A surface built from helices poses a mixed chemical problem for a binder: greasy side chains need to be covered, while the polar and charged groups between them need either a partner or continued access to water. The target here was an HTH psq-type domain-containing protein from an unclassified Rathayibacter, and the binder was a nanobody. All structures and outcomes below were computed, and none was confirmed by experiment.

Target sequence: MRLSDEQKTKLAAEYAAGGNIRQLAMSWGVSREAVRSALKQQHVPVRQVVLTENQLEDAASMKTRGWSLNQLGALYGVDPKTMKARLLARAQGSE

Starting nanobody, numbered sequentially rather than by an antibody scheme: DVQLVESGGGLVQPGGSLRLSCAASESIFSNTLMAWYRQGPGEQRELVAVINSVGIAVYADSVKGRFTISRDNAKNMVYLLMSNLRPEDTAVYYCNRILSEPWGQGTQVTVSS

In silico complex, binder last:
């Protein structure tokens, strides 16, 4: 309802270009459900949020340099608890 | 072939402002995390600001509230607005994708009375 058909088209294009639902909700100032609804109306399937190995390596390096889980969560569109779990699993897996 | 061009640096007095610009090739810029770094004399290069593809930004504590990173995805440009500059902000400033190579030449910022 808040998003026009033109806005839904632009939002879907940003999603296809790599934005995830949490990032887009924050950027557009709408709920995640509104983003999901817009993607459904544009026939865009919702994908799993997957941080690549390179992204996790970058995030781990930033964490070591003093960047917070909240900052990393905002950048990658992942809630801070999930970011913490992924970084811990990576560190434990290297032992 | 240079794919990153930083500009806008200069000499300013403490408390002054500068706006840095970064032109990046589409292959570097497209839908990635872009960042500004700085390297002071005899120091390691440090991250000062990071911005994702949808415009969400985070900052190092040393510059928070004074620096603003922004991006123009249509023009493949990244900017850093620096205000209330201090002598410790003196450095060569670089833009790049997050934690990536190669580097541009950078732009010198000197804060001195």
């Amino acid at each position: 309802m808040r998003l026009s058909d033109e806005q839904k088209t632009k939002l879907a294009a940003e999603y296809a270009a790599g934005g995830n639902i949490r990032q887009l909700a924050m950027s557009w100032g709408v709920s995640r459900e509104a983003v999901r609804s817009a993607l459904k109306q544009q026939h865009v399937p919702v994908r799993q949020v997957v941080l690549t190995e390179n992204q996790l390596e970058d995030a781990a390096s930033m964490k070591t340099r003093g960047w917070s889980l909240n900052q990393l969560g905002a950048l990658y569109g992942v809630d801070p608890k999930t970011m913490k779990a992924r970084l811990l699993a990576r560190a434990q897996g290297s032992e | 072939d240079v794919q990153l061009v930083e500009s806008g640096g200069g000499l300013v007095q403490p408390g002054g402002s500068l706006r840095l610009s970064c032109a990046a090739s589409e292959s570097i810029f497209s839908n990635t995390l872009m960042a500004w770094y700085r390297q002071g004399p005899g120091e390691q290069r440090e991250l000062v600001a990071v911005i994702n593809s949808v415009g969400i930004a985070v900052y190092a504590d040393s510059v928070k509230g004074r620096f603003t990173i922004s991006r123009d995805n249509a023009k493949n440009m990244v900017y850093l607005l620096m205000s209330n500059l201090r002598p410790e902000d003196t450095a060569v400033y670089y833009c790049n994708r997050i934690l990536s190579e190669p580097w541009g030449q950078g732009t010198q910022v000197t804060v001195s009375s």

In the starting model, CDR2 lay across the target's Q23, M26, Q71, A74 and L75. Framework residues L47 and A60 met the target's W67, CDR1 reached its A17 and Y76, and CDR3 rested on its D58 and M62. This design was the current lead at the outset, and each variant was built on and compared with the lead of the moment.

The first variant, N52M/Y59F, was expected to be a much weaker binder. In CDR2, N52 had hydrogen-bonded to the backbone of the target's L75, and Y59 had used its own backbone to bond to the target's Q71. The variant could not be placed reliably on the target. Methionine lacks asparagine's amide, whereas phenylalanine leaves the backbone intact, so position 52 was the likelier cause, although the paired edits could not prove it.

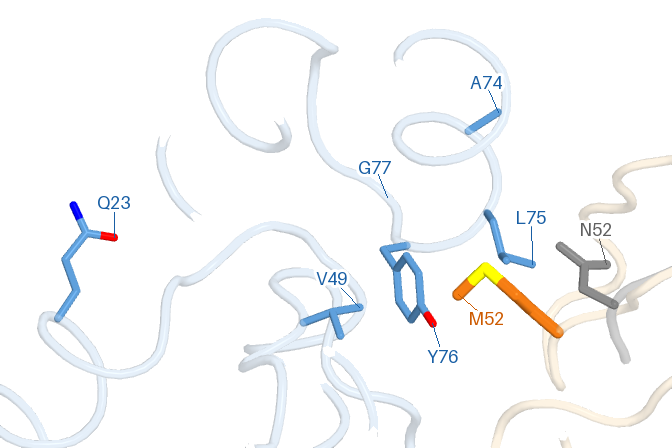
N52M near the target's Q23, A74, L75 and Y76, with the old side chain gray, the new one orange and target residues blue. In every panel, a dashed line is a polar contact in that particular model; the text goes by what most predictions agree on, which may be fewer bonds.

N52Y alone also gave what was expected to be a far weaker binder. Again no dependable complex emerged. Tyrosine can donate a hydrogen bond, but from the far end of a bulky ring, probably too far out to replace asparagine's bond to the target's L75 backbone.

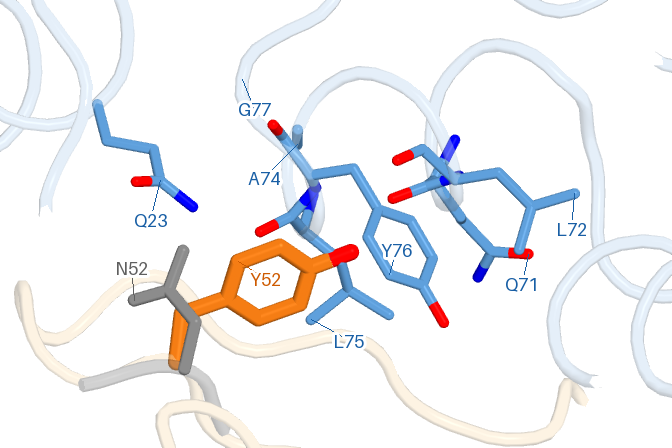
N52Y laid onto the earlier design's pose, beside the target's Q23, Q71, A74, L75 and Y76.

With N52K, the expectation was likewise a much weaker binder. Its placement was uncertain too. Lysine offers a donor on a long, charged, flexible chain. Since every replacement was longer than asparagine, a reasonable inference was that this spot suited a short, neutral donor close to the target's backbone.

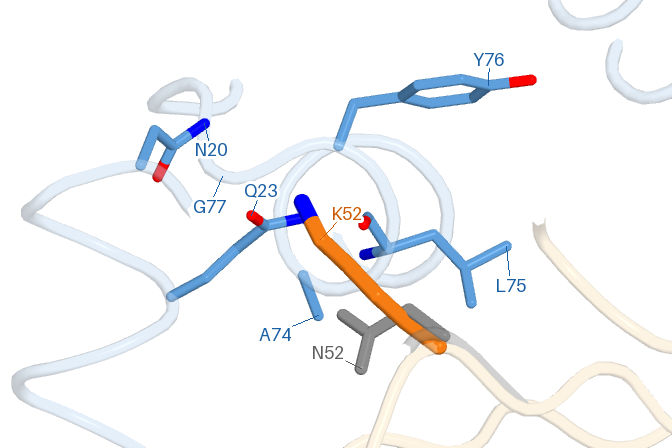
N52K laid onto the earlier design's pose, near the target's N20, Q23, L75 and Y76.

L99R, in CDR3, was expected to be a stronger binder and became the current lead. Leucine had only rested against the target's D58, with nothing to offer its negative charge. Arginine lay along the target's E57, D58 and S61 and formed salt bridges with both acids, so charge complementarity plausibly explained the gain. Elsewhere, the binder's V50 picked up the target's M62, while the binder's V54 lost a backbone hydrogen bond to the target's S27.

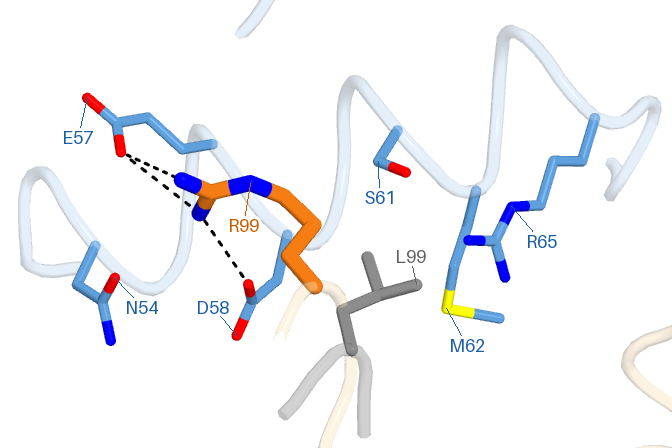
L99R with the target's N54, E57, D58, S61, M62 and R65.

N31G/S53T was expected to bind about as well as the current lead, and was not kept. In that lead, N31 in CDR1 and S53 in CDR2 only grazed the target's A17 and G18. Neither replacement held a lasting contact, and there had apparently been little to lose.

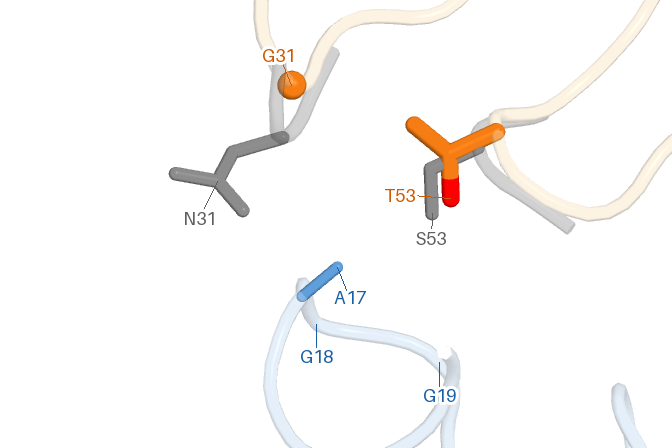
N31G/S53T near the target's A17, G18 and G19.

N31D made no appreciable difference to the expected binding. The aspartate did not engage the target's A17 and G18, which offer no charge to pair with. A hydrogen bond appeared between the binder's R99 and the target's N54, but the lead stayed as it was.

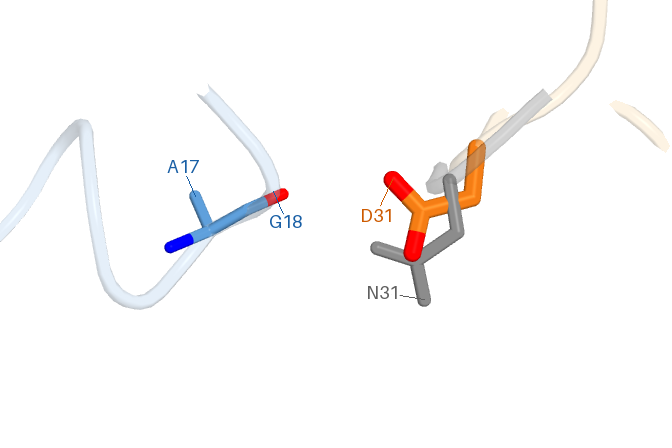
N31D beside the target's A17 and G18.

V50I/I98V was expected to be a weaker binder. In CDR2, the larger I50 kept the target's M62 and L75 and added its W67. In CDR3, the smaller V98 kept the target's M62 but lost its D58, and the neighboring R99 came away from the target's S61. Either crowding at 50 or shorter reach at 98 could have been responsible.

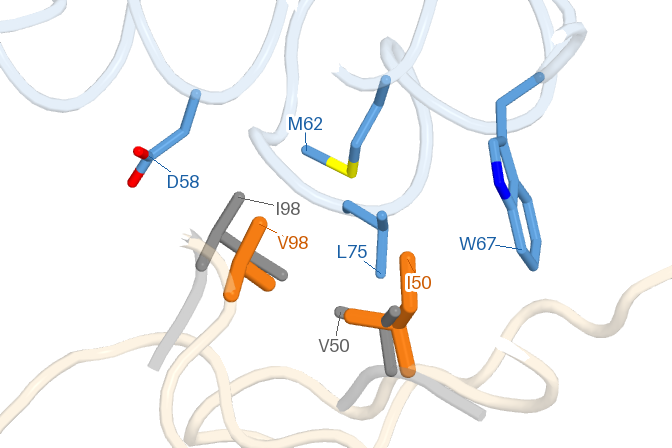
V50I/I98V among the target's D58, M62, W67 and L75.

S53T by itself was expected to be neither a stronger nor a weaker binder. Serine's faint touch on the target's A17 and G18 disappeared, as it had in the paired edit, suggesting that this position contributed little.

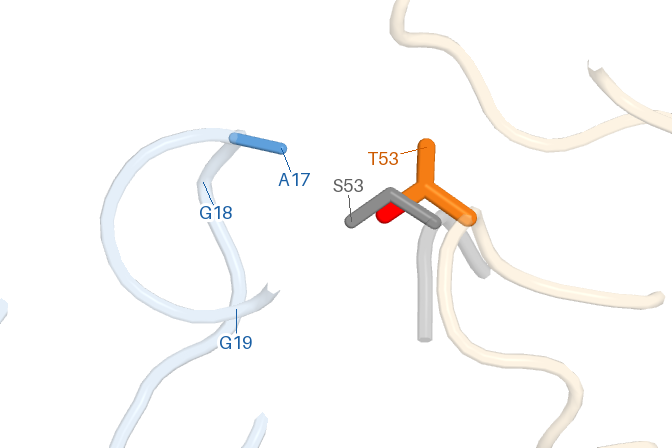
S53T near the target's A17, G18 and G19.

For V58L, the result was a design expected to be a much weaker binder. This CDR2 residue touched the target's W67, Q71 and L75 both before and after the edit. The losses fell on its neighbors: I56 left the target's A74, Y59 lost its backbone bond to the target's Q71, and A60 left the target's W67. The extra length of leucine probably propped the strand away from the surface. A side chain can keep all its own partners and still disturb those around it.

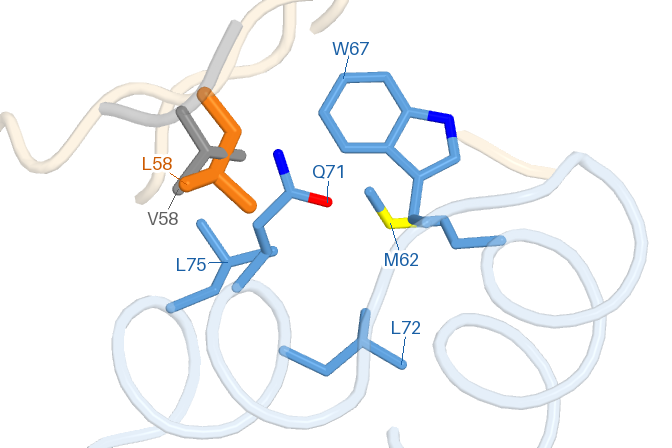
V58L against the target's M62, W67, Q71, L72 and L75.

I51W/I98D was expected to be a far weaker binder. The binder's I51 had only brushed the target's L75, while I98 had sat against the target's D58 and M62. The variant gave no trustworthy complex. Aspartate would bring a negative charge up to the target's D58, and tryptophan might distort the base of CDR2, but the effects could not be separated.

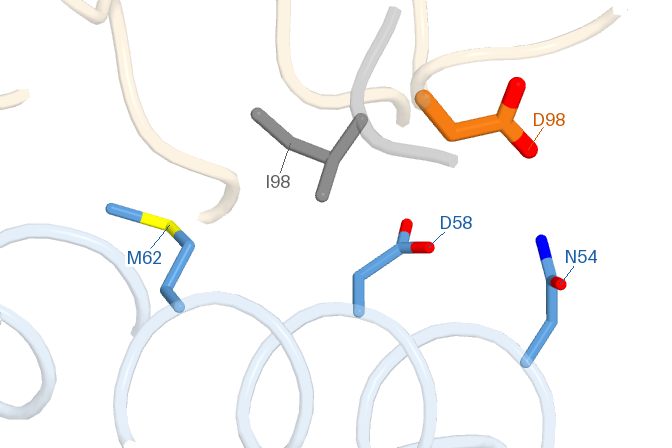
I98D laid onto the earlier design's pose, with the target's N54, D58 and M62.

A much weaker binder was also expected from I98A alone. With isoleucine cut back to a methyl group, the nanobody no longer settled into a convincing position. No charge had been introduced, so the likely cause was the loss of hydrophobic bulk against the target's M62 and D58.

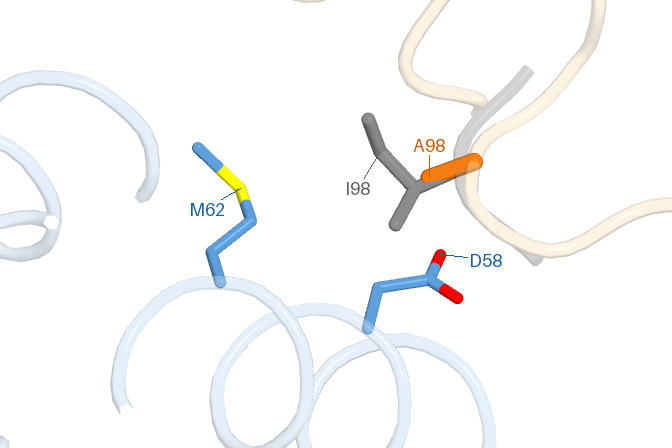
I98A beside the target's D58 and M62.

I51V/I98N was expected to be a weaker binder, though by a smaller margin than I98A. V51 made no stable contact. N98 still reached the target's D58 but lost its M62, and R99 no longer lay against the target's E57. A polar amide is a poor cover for methionine, which fitted the idea that position 98 needed both size and hydrophobicity, although a share of the loss could have come from I51V.

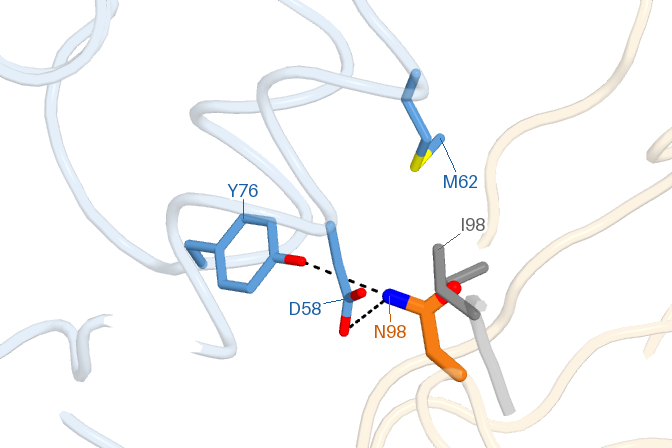
I98N with the target's D58, M62 and Y76.

L33Y/S100G was expected to be a stronger binder, and both edits passed into the current lead. In CDR1, tyrosine preserved leucine's packing on the target's L75 and Y76 and added a hydrogen bond to its Q23. Position 100 in CDR3 had no consistent contact as either serine or glycine. The framework also engaged the target's R65, through a backbone hydrogen bond from R45 and packing by L47, while I56 lost the target's A74. Tyrosine, with a ring for the greasy patch and a hydroxyl for its polar rim, offered the more visible explanation, but glycine might have helped by loosening CDR3.

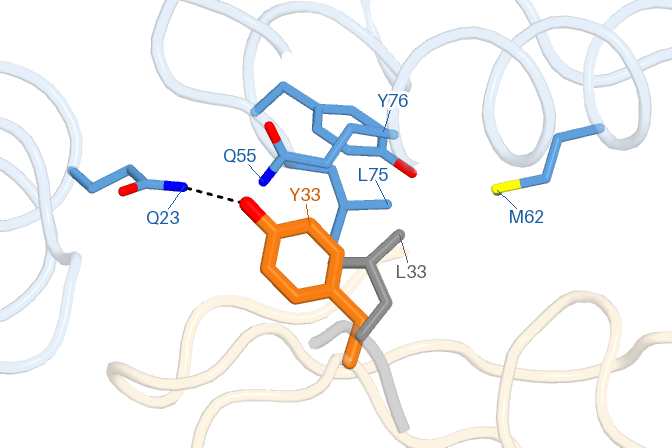
L33Y among the target's Q23, Q55, M62, L75 and Y76.

V50W produced a design expected to be a much weaker binder. Valine had fitted against the target's M62 and L75, in the middle of the interface, and with tryptophan no credible arrangement was found. The ring system was probably too large for that space, however well its hydrophobicity matched.

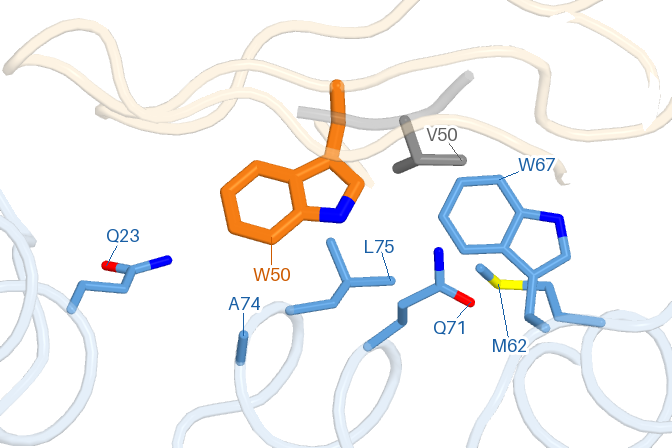
V50W near the target's M62, W67, Q71 and L75.

V54L was expected to be a stronger binder and took over as the current lead. At the tip of CDR2, valine had touched the target's Q23, L24 and S27. Leucine kept the target's Q23 and L24 and exchanged its S27 for E14. The same substitution had been costly at binder position 58, but this loop tip presumably had room for a longer side chain to spread over the target's L24 and the carbon portions of its polar neighbors.

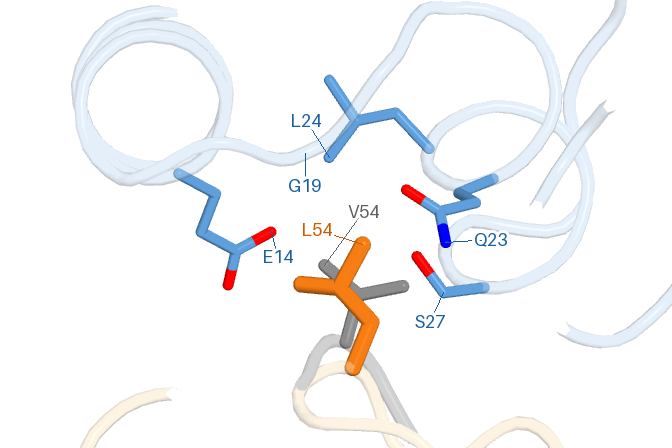
V54L with the target's E14, G19, Q23, L24 and S27.

Y33M/V50L was expected to be a far weaker binder. M33 still covered the target's L75 and Y76 but could not replace the hydrogen bond to its Q23. L50 added the target's W67, as isoleucine had, yet L47 lost the target's M62 and R65, and N52 stopped packing against its L75. I56 regained the target's A74. The missing hydroxyl and crowding at 50 were both plausible causes; every enlargement of V50 had come with weaker predicted binding, though only tryptophan was tried alone.

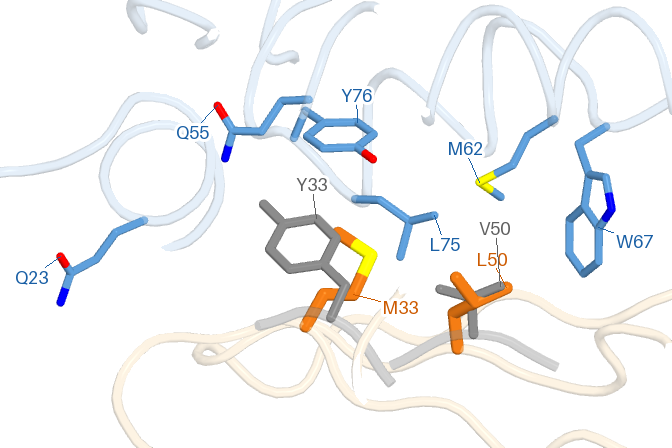
Y33M/V50L among the target's Q23, M62, W67, L75 and Y76.

Y33F/R99G, too, was expected to be a much weaker binder. Phenylalanine retained the target's L75 and Y76 without the bond to its Q23. Glycine gave up arginine's salt bridges, its packing and the hydrogen bond it now made to the target's N54, leaving only slight contact with the target's D58. The binder's L47, V50 and N52 also lost packing on the target's R65, M62 and L75 respectively, while I56 recovered its A74. Both edits removed polar interactions, so neither could be blamed alone.

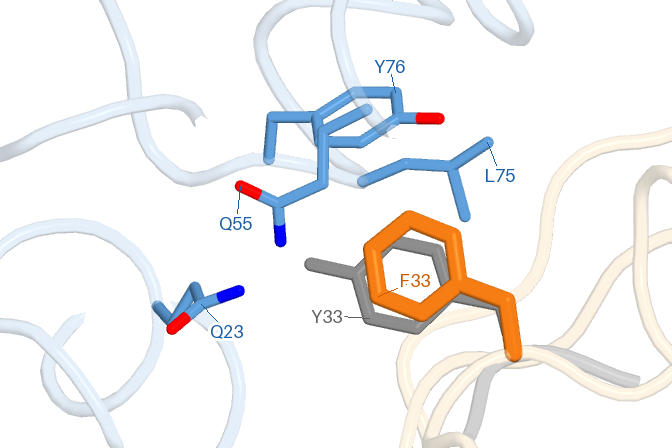
Y33F beside the target's Q23, Q55, L75 and Y76.

R99K was expected to be about as strong a binder as the current lead, which kept its arginine. Lysine only skimmed the target's N54 and D58 and made no salt bridges, so the contacts did not explain the even result. Perhaps a positive charge near the acidic patch mattered more than a particular pairing.

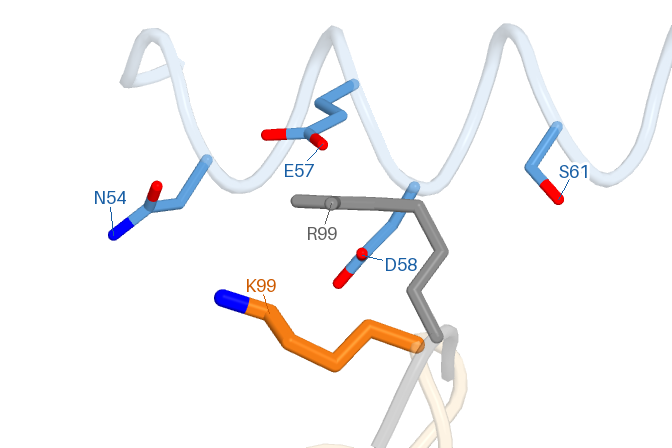
R99K near the target's N54, E57, D58 and S61.

The best design overall carried L33Y/V54L/L99R/S100G. It was expected to be a much stronger binder than the starting nanobody, and its interface was modelled with confidence.

Final sequence: DVQLVESGGGLVQPGGSLRLSCAASESIFSNTYMAWYRQGPGEQRELVAVINSLGIAVYADSVKGRFTISRDNAKNMVYLLMSNLRPEDTAVYYCNRIRGEPWGQGTQVTVSS

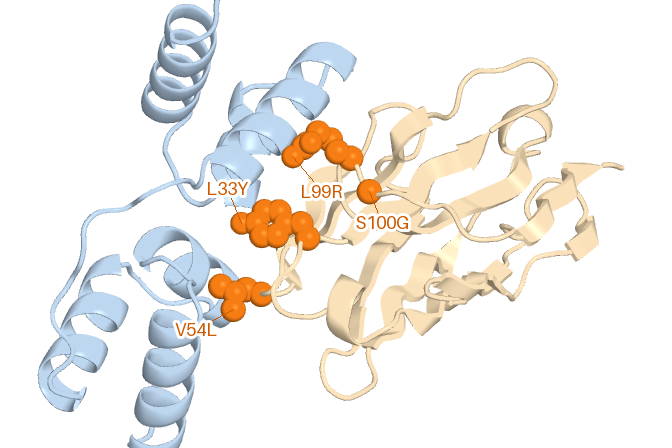
The whole final complex, with the target pale blue, the binder pale orange and side chains that differ from the start as orange spheres.

For this target, the predictions favored a closely fitted hydrophobic center over its M62, W67 and L75. On the binder, that meant compact valines at 50 and 58, supported by L47 and A60, and a full-sized isoleucine at 98. Around that center they favored the short amide of N52 for the target's L75 backbone, leucine at 54 for the target's L24 region, and a positive side chain at 99, arginine or lysine, near the target's E57 and D58. Tyrosine at 33, reaching the target's Q23, was also favored, though it arrived with G100 and was never tested alone. Binder positions 31 and 53 were indifferent to the edits tried. The predictions argued against longer side chains at 52, added bulk at 50 or 58, and shrinking 98, and, less firmly, against making 98 polar or acidic.